Side-chain swaps in a nanobody against a RidA family protein

The target was a RidA family protein from unclassified Chloroflexota.

Target sequence: MITRQESRHVITGHESKLDGKPAYSSAVVAGGTIYLAGATSGRDAAGNVVGRGDIEAQTIAVFESLKSTLAATHATFADLTKITVLATKLEYRAKIGEVRSRYIPQPPPASTFMVVSSLADPEFLVEIEGIAVVSAKA

Starting nanobody, numbered sequentially along the chain: EVQLVESGGGLVQAGGSLRLFCAASGFTVSDHAMAWLRQAPGKRREWVALIFVMGYTFYADSVKDRFTISRDNAKNTVSLQMNSLKPEDTAIYFCARGWNIYDVLWGQGTQVTVSS

Co-folded model of the target and the binder:
């Protein structure tokens, strides 16, 4: 399988790997729509989950990751039209929402919040995916 | 031409303070998460401090309340203020772009040695 970085696909290097190749793109741009893979807090240099046990730290890291991916597609949080928030406990909703308000300007995107039994690593407490729309290039 | 150059390392007595600097060229530090890491002899490289684009900071438990990461956007630098230094803080300290190491740029590092 050939791995390459193209203008329509964003590969950050943080994606999980299959046979040494990224298993997914962090973003795909199609027809002015940007599809964002779900972001988690990620791992540090020693392989530890960033913000372990800390929902605020993990949510901040998620939004910082999404900000970076959006910037690579020449977009910002103002271009978001939809987000889906996956959390591992209902009690996290209030803090996730509070952090979200620090990053996403008014008017907010459409939103889904749901509680799941686990994310890809049980130490990830939150994962957020999204859709953004930008004008076509001139 | 993207480069990170660390400076400010040296020998200091336990309980002392030291300030490290990281000068960036080829990119704007305020557009990226920036980090300090360290590697002691015979140890794996470990994360020390992180500053996100929005200015939020996070620290490893071993340095919390003793170290402070900051950035100077006008000078395009990141710094690490290290107070109450202990012999176990002895390491080569690296500045990095990114908090997840897969695509990070690293400098050559600056040696910090804390004597008892």
């Amino acid at each position: 399988m050939i791995t390459r970085q193209e203008s329509r696909h964003v590969i950050t290097g943080h994606e999980s790997k299959l046979d040494g190749k990224p298993a997914y793109s962090s973003a795909v741009v199609a027809g002015g729509t940007i599809y964002l893979a779900g972001a988690t807090s990620g791992r540090d240099a020693a392989g530890n989950v960033v913000g372990r046990g800390d929902i605020e730290a993990q949510t901040i890291a998620v939004f910082e990751s999404l900000k970076s991916t959006l910037a690579a597609t020449h977009a910002t949080f103002a271009d978001l039209t939809k987000i889906t928030v996956l959390a591992t406990k209902l009690e996290y909703r209030a803090k996730i929402g509070e952090v979200r308000s620090r990053y996403i300007p008014q008017p907010p995107p459409a939103s889904t919040f749901m509680v799941v039994s686990s994310l890809a690593d049980p130490e990830f407490l939150v994962e957020i995916e999204g859709i953004a729309v930008v004008s076509a290039k001139a | 031409e993207v480069q990170l150059v660390e400076s400010g390392g040296g020998l200091v007595q336990a309980g002392g303070s030291l300030r490290l600097f990281c000068a960036a060229s080829g990119f704007t530090v305020s557009d990226h998460a920036m980090a300090w890491l360290r590697q002691a002899p015979g140890k794996r490289r470990e994360w020390v401090a992180l500053i996100f684009v929005m200015g939020y900071t996070f620290y490893a438990d071993s340095v919390k309340d003793r170290f402070t990461i900051s950035r100077d956007n006008a000078k395009n630098t990141v710094s690490l203020q290290m107070n109450s230094l202990k012999p176990e803080d002895t390491a080569i300290y690296f500045c990095a772009r990114g908090w997840n190491i897969y695509d990070v740029l690293w400098g050559q590092g600056t040696q910090v040695t804390v004597s008892s």

Every structure described here, and every gain, loss or tie in binding, is a computed estimate rather than a measurement.

The first trial made two swaps in the nanobody's CDR3 loop, Asn100→Ile + Tyr102→Gly, and predicted affinity rose sharply. Asn100 had rested against the target's His14, and isoleucine kept that contact while also reaching Gly42. Tyr102 had leaned on the target's Gly13, which glycine only grazed. The nanobody's framework engaged more closely too: Arg45 formed a backbone-to-backbone hydrogen bond with the target's Ala46, while Trp47 gained a backbone hydrogen bond to Asp44 and a contact with Val50. The pair may have let the nanobody settle closer, although this trial could not divide the credit. Both swaps entered the baseline.

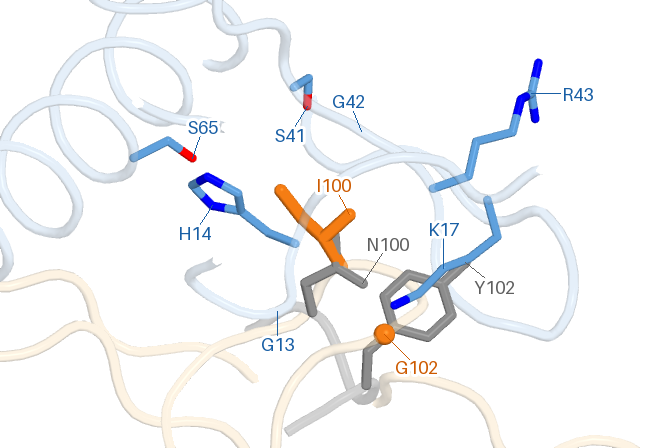
Asn100→Ile + Tyr102→Gly near the target's Gly13, His14 and Gly42, with old side chains in gray, new ones in orange and target residues in blue. Dashes in these pictures mark polar contacts in a single prediction; the text counts only contacts that most of the models share.

With Tyr56→Arg in CDR2, computed binding went down steeply. The tyrosine had lain against the target's Ile60 and hydrogen-bonded to Arg102. The variant could not be placed reliably on the target, but trading a flat ring for a positive charge beside another arginine was a plausible cause.

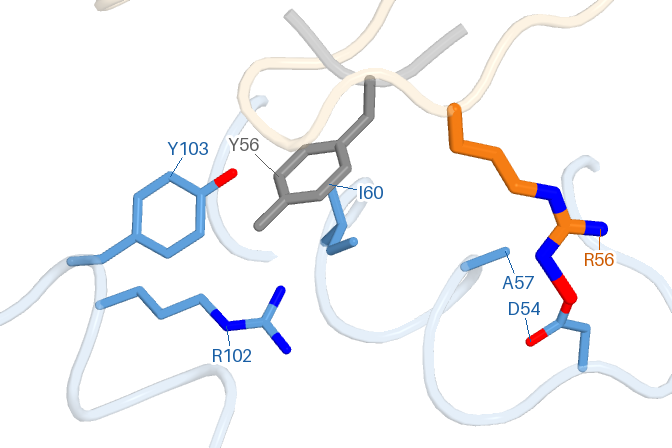
Tyr56→Arg with the target's Ile60, Arg102 and Tyr103.

Next came Ile100→Ser in CDR3, which made predicted binding much weaker. Serine still touched the target's His14 but no longer Gly42. The nanobody's Trp99 picked up a contact with the target's Ser41, yet the backbone hydrogen bonds from framework Arg45 and Trp47 both disappeared. A small polar side chain apparently could not hold the arrangement that isoleucine supported.

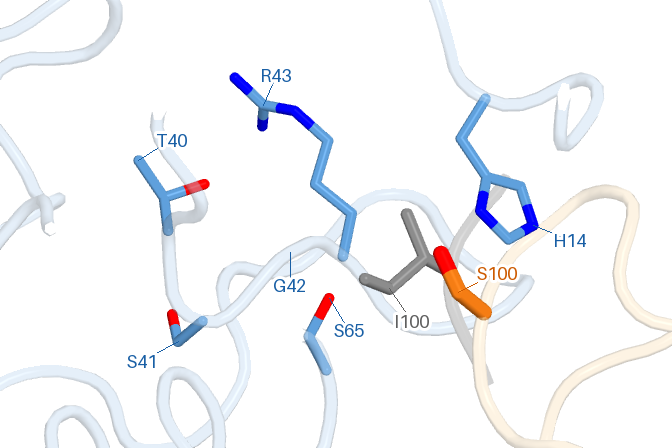
Ile100→Ser beside the target's His14, Ser41 and Gly42.

Ile100→Gly removed that side chain altogether, and the modelled interface deteriorated badly. In place of isoleucine's contacts with the target's His14 and Gly42, glycine only brushed Arg43, Asp44 and Ala45. The nanobody's Trp99 gained a backbone hydrogen bond to the target's His14, but the same two framework bonds were lost, and Ile101 left the target's Asp44. The missing bulk and added flexibility probably let the loop shift.

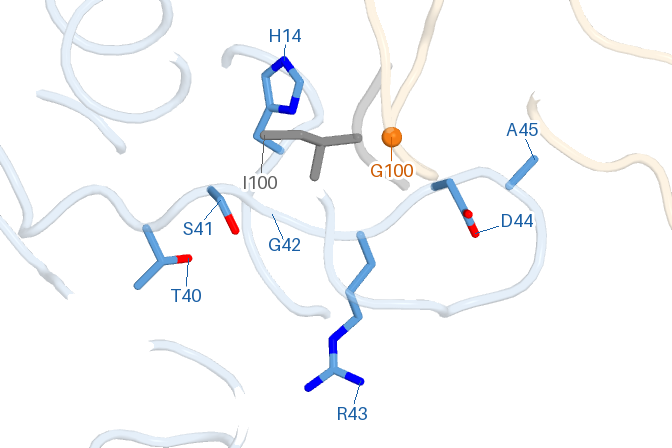
Ile100→Gly with the target's His14 and the stretch from Thr40 to Ala45.

One position earlier in CDR3, Trp99→Leu caused a large decrease in predicted affinity. Tryptophan had hydrogen-bonded to the backbone of the target's Ser41 and pressed against Val50. No trustworthy arrangement emerged for the variant. Leucine is hydrophobic too, but it lacks both the broad ring and its hydrogen-bond donor, and either might have mattered.

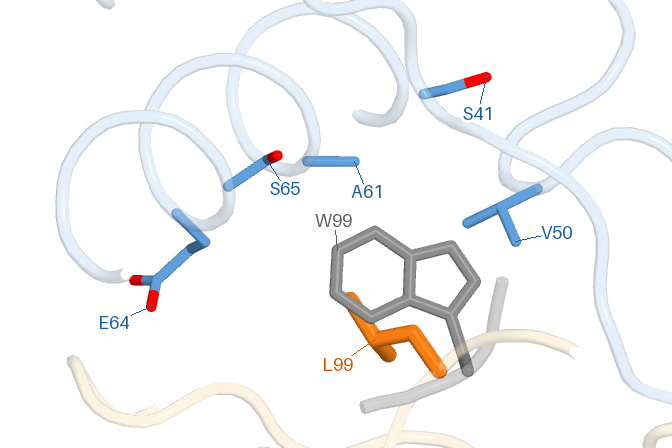
Trp99→Leu among the target's Ser41, Val50, Ala61 and Ser65.

After Gly102→His in CDR3, predicted affinity fell a long way. Glycine had scarcely met the target's Gly13, and histidine made only glancing contact with Gly13 and His14. The losses lay in the framework, where Arg45 and Trp47 gave up their backbone hydrogen bonds and Trp47 left the target's Val50. This suggested that glycine mattered through the room or loop shape it allowed.

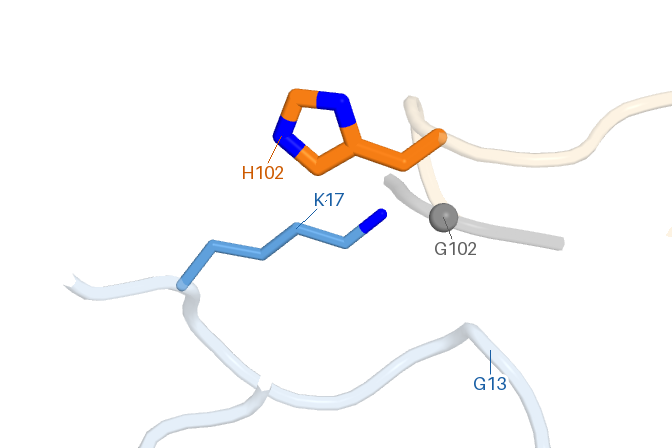
Gly102→His near the target's Gly13 and Lys17.

The double swap Val53→Arg + Gly102→Ala, spanning CDR2 and CDR3, sent computed binding far down. Val53 had made a backbone hydrogen bond to the target's Glu64 and sat against Lys67, while Gly102 lay at the edge of Gly13. The variant's position on the target was uncertain. Arginine might have been repelled by Lys67, or alanine might have constrained the loop, but neither swap could be blamed individually.

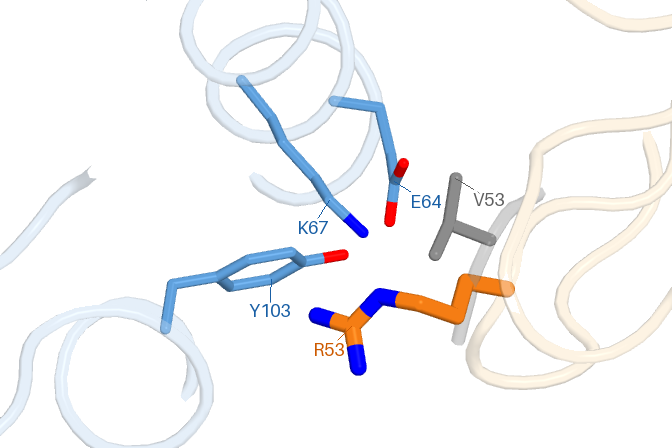
Val53→Arg, one of the two swaps, with the target's Glu64, Lys67 and Tyr103.

Predicted binding was weaker with Ile100→Leu in CDR3. Leucine touched the target's His14 and Gly42 just as isoleucine had, yet the framework lost both backbone hydrogen bonds and the contact between Trp47 and the target's Val50. The two side chains are isomers, so shape was the likely difference. Isoleucine branches right next to the backbone, which may have steadied the loop in a way leucine could not.

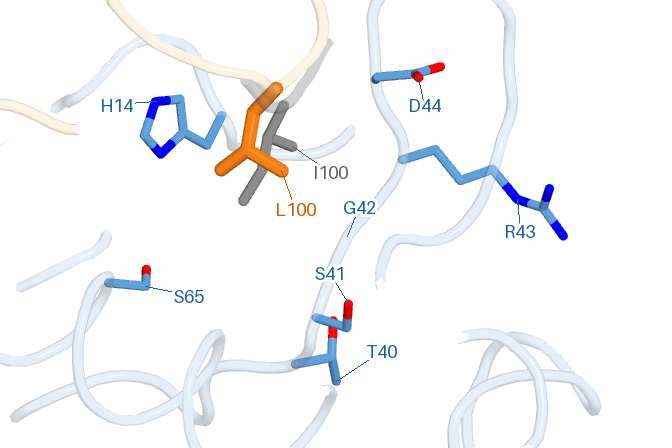
Ile100→Leu beside the target's His14 and Gly42.

At the neighbouring CDR3 position, Ile101→Asp increased predicted affinity greatly. Both residues made a backbone-to-backbone hydrogen bond with the target's Arg43 and lay against Asp44 and Ala45. The only addition was between the nanobody's Asp103 and the target's Thr12, so the contacts did little to explain the size of the change. Aspartate may have suited this polar loop better than a hydrophobic group, though no salt bridge to Arg43 appeared. Asp101 joined the baseline.

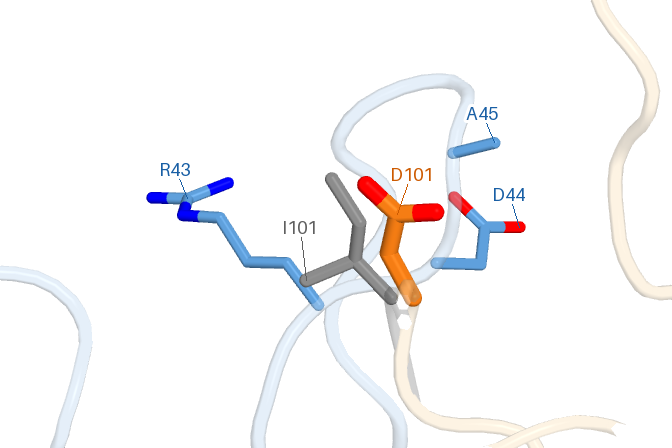
Ile101→Asp against the target's Arg43, Asp44 and Ala45.

When Phe52→His + Trp99→Ile changed aromatic residues in CDR2 and CDR3 together, the modelled interface deteriorated severely. Phe52 had covered the target's Ile60, Ala61 and Glu64. Trp99 had bonded to the Ser41 backbone and touched Val50, Ala61 and Ser65. The variant had no dependable placement. Both swaps shrank side chains that met the same helix, and their separate costs remained unknown.

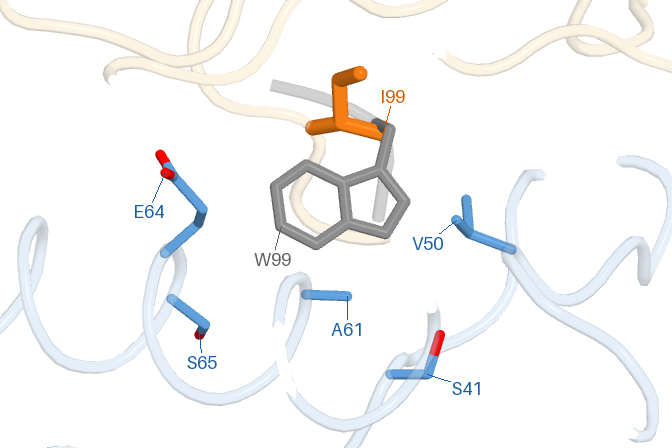
Trp99→Ile, laid onto the earlier design's pose, with the target's Ser41, Val50, Ala61 and Ser65.

Tyr56→Phe took just a hydroxyl group from CDR2, and computed binding dropped heavily. Tyrosine had contacted the target's Ile60, Arg102 and Tyr103, with a hydrogen bond to Arg102. Phenylalanine cannot make that side-chain bond, but with no reliable model of the variant complex, the drop could not be pinned on its loss.

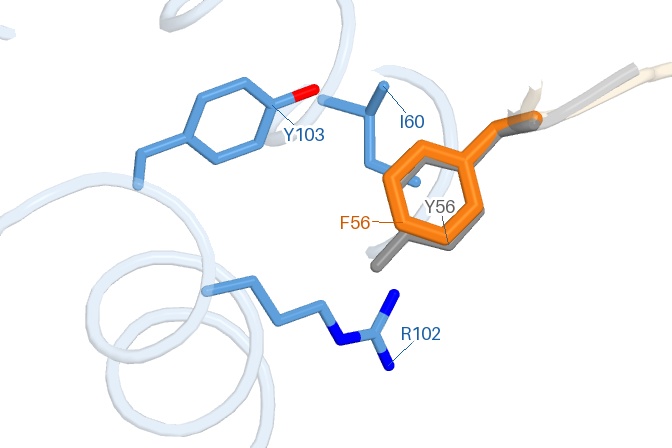
Tyr56→Phe beside the target's Ile60, Arg102 and Tyr103.

Also in CDR2, Met54→Leu left predicted binding far weaker. Methionine had rested on the target's Tyr103 while its backbone hydrogen-bonded to Glu64. The prediction did not settle on a convincing complex. Leucine has the same backbone groups, so its shorter, branched side chain perhaps fitted Tyr103 less well than the flexible methionine.

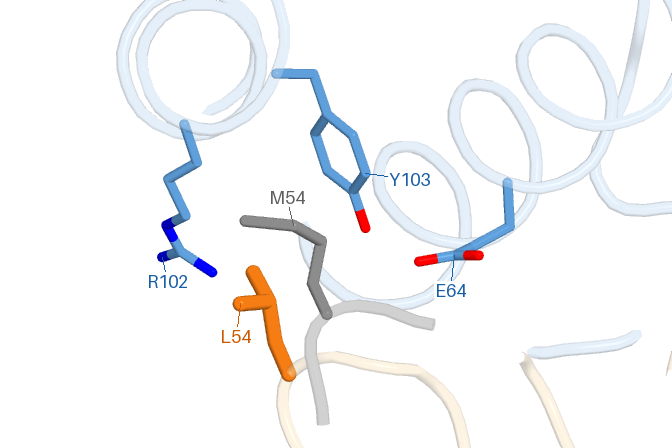
Met54→Leu with the target's Glu64, Arg102 and Tyr103.

Back in CDR3, Ile100→Pro lowered predicted affinity drastically. Isoleucine had spanned the target's His14 and Gly42, whereas the proline variant could not be positioned with any certainty. Proline restricts the backbone and removes its amide hydrogen, which could have distorted the loop.

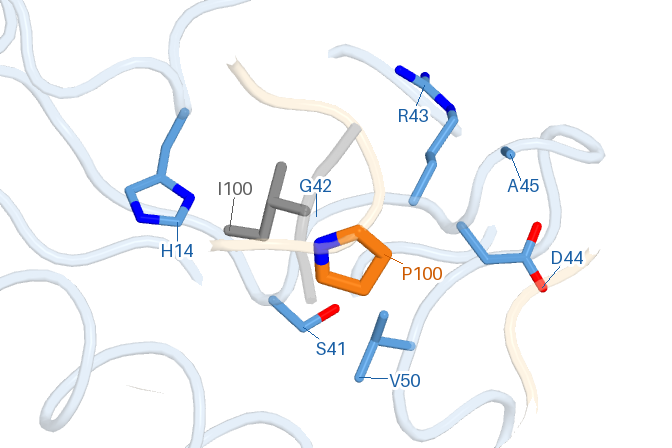
Ile100→Pro near the target's His14, Gly42 and Arg43.

A large fall in predicted affinity followed Phe58→Lys in CDR2. The phenylalanine ring had lain across the target's Val50, Ala57 and Ile60, all nonpolar. Where the variant would sit was unclear, but a charged, flexible lysine was probably a poor cover for that hydrophobic patch.

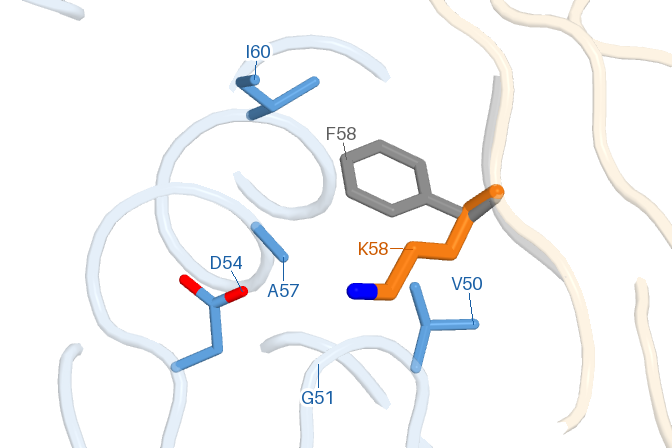
Phe58→Lys, laid onto the earlier design's pose, with the target's Val50, Ala57 and Ile60.

With Trp99→Glu in CDR3, computed binding went down by a wide margin, and no credible binding geometry was found. Glutamate could neither donate tryptophan's hydrogen bond to the target's Ser41 backbone nor match its coverage of Val50, Ala61 and Ser65. Together with the leucine result, this pointed to a need for the large ring itself.

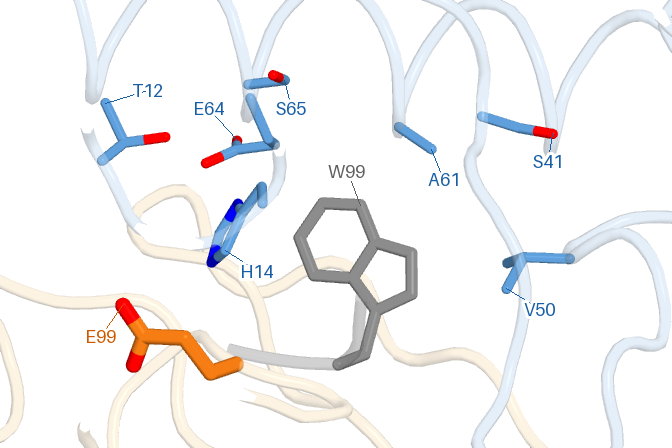
Trp99→Glu among the target's Ser41, Val50, Ala61 and Ser65.

Phe52→Tyr added a hydroxyl in CDR2, and the modelled interface deteriorated markedly. Phenylalanine had fitted against the target's Ile60, Ala61 and Glu64, while the tyrosine variant's placement was too uncertain to interpret. The site may have had neither room nor a bonding partner for the extra polar group.

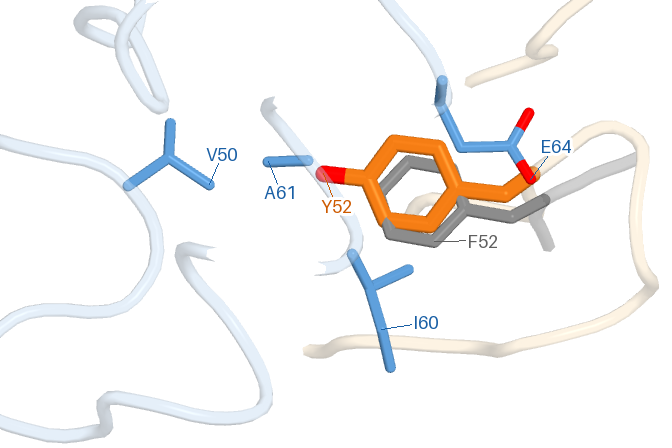
Phe52→Tyr with the target's Ile60, Ala61 and Glu64.

For Val53→Thr in CDR2, predicted binding was stronger. Valine had touched the target's Glu64 and Lys67, with a backbone hydrogen bond to Glu64. Threonine kept all of this and added side-chain hydrogen bonds to both residues. It has nearly valine's shape, with a hydroxyl replacing one methyl, so it likely satisfied these charged neighbours without disturbing the fit. Thr53 was carried into the baseline.

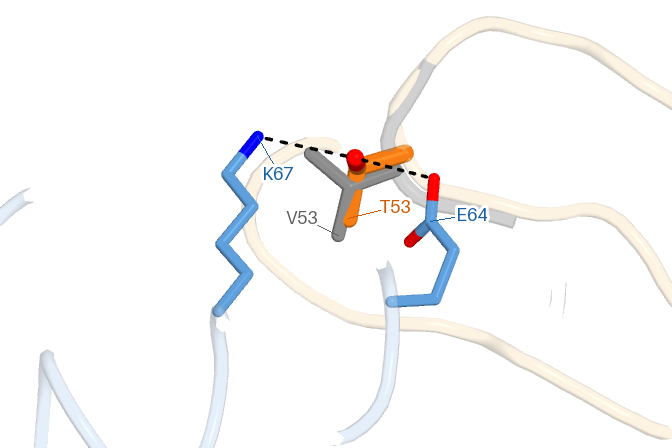
Val53→Thr next to the target's Glu64 and Lys67.

Tyr56→Phe was then tried with Thr53 in place, and predicted affinity was essentially unchanged. Phenylalanine kept the contacts with the target's Ile60, Arg102 and Tyr103 and lost the hydrogen bond to Arg102. That bond therefore seemed dispensable here, although the same swap had fared far worse before. The extra bonds from Thr53 may have compensated, or the earlier result may have reflected an uncertain prediction. The baseline kept Tyr56.

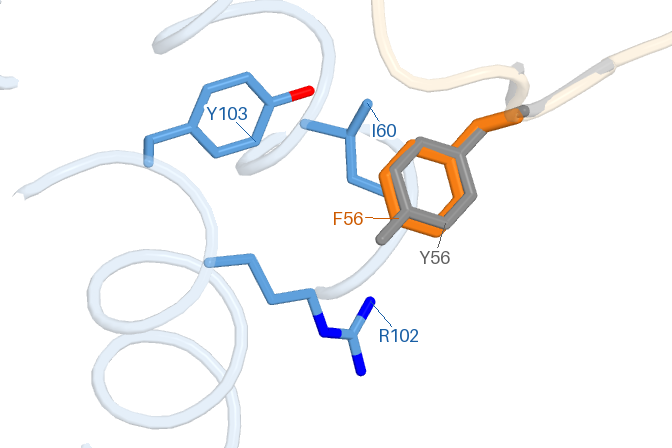
Tyr56→Phe in the Thr53 design, with the target's Ile60, Arg102 and Tyr103.

The best design overall carried Val53→Thr + Asn100→Ile + Ile101→Asp + Tyr102→Gly. Its predicted binding was far stronger than that of the starting nanobody, and its interface was modelled with confidence.

Final sequence: EVQLVESGGGLVQAGGSLRLFCAASGFTVSDHAMAWLRQAPGKRREWVALIFTMGYTFYADSVKDRFTISRDNAKNTVSLQMNSLKPEDTAIYFCARGWIDGDVLWGQGTQVTVSS

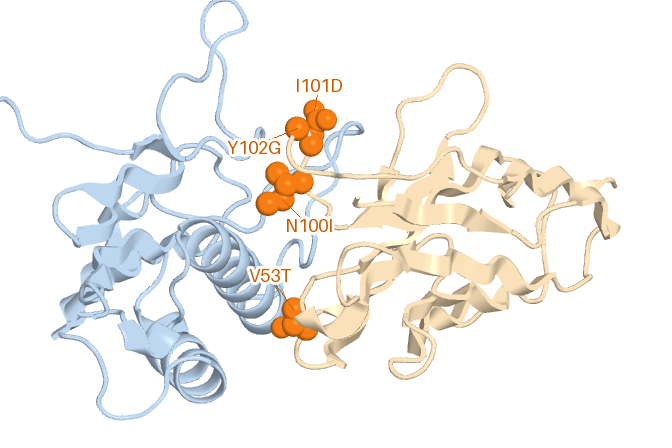
The whole final complex, with the target in pale blue, the nanobody in pale orange and the side chains that differ from the start as orange spheres.

Against the target's helices, the predictions favored aromatic cover from the nanobody: Phe52 over Ile60 and Ala61, Phe58 over Val50, Ala57 and Ile60, and a ring at position 56 beside Arg102, with tyrosine the safer choice. They also favored flexible Met54 against the target's Tyr103 and small, polar Thr53 bonding to Glu64 and Lys67.

Along the target's loops, they favored the nanobody's Trp99 bonded to the Ser41 backbone, Ile100 across His14 and Gly42, Asp101 beside Arg43, and glycine at position 102. The nanobody's framework deserved attention as well, since the backbone hydrogen bonds from its Arg45 and Trp47 to the target's Ala46 and Asp44 vanished with several unfavorable CDR3 swaps.

In the nanobody, the predictions argued against positive charge at positions 56 and 58, smaller residues at 99, histidine at 102, and every tested replacement for Ile100. Even conservative swaps, such as tyrosine at 52 or leucine at 54 or 100, reduced computed binding, which suggested that this target rewards exact side-chain shape as well as suitable chemistry.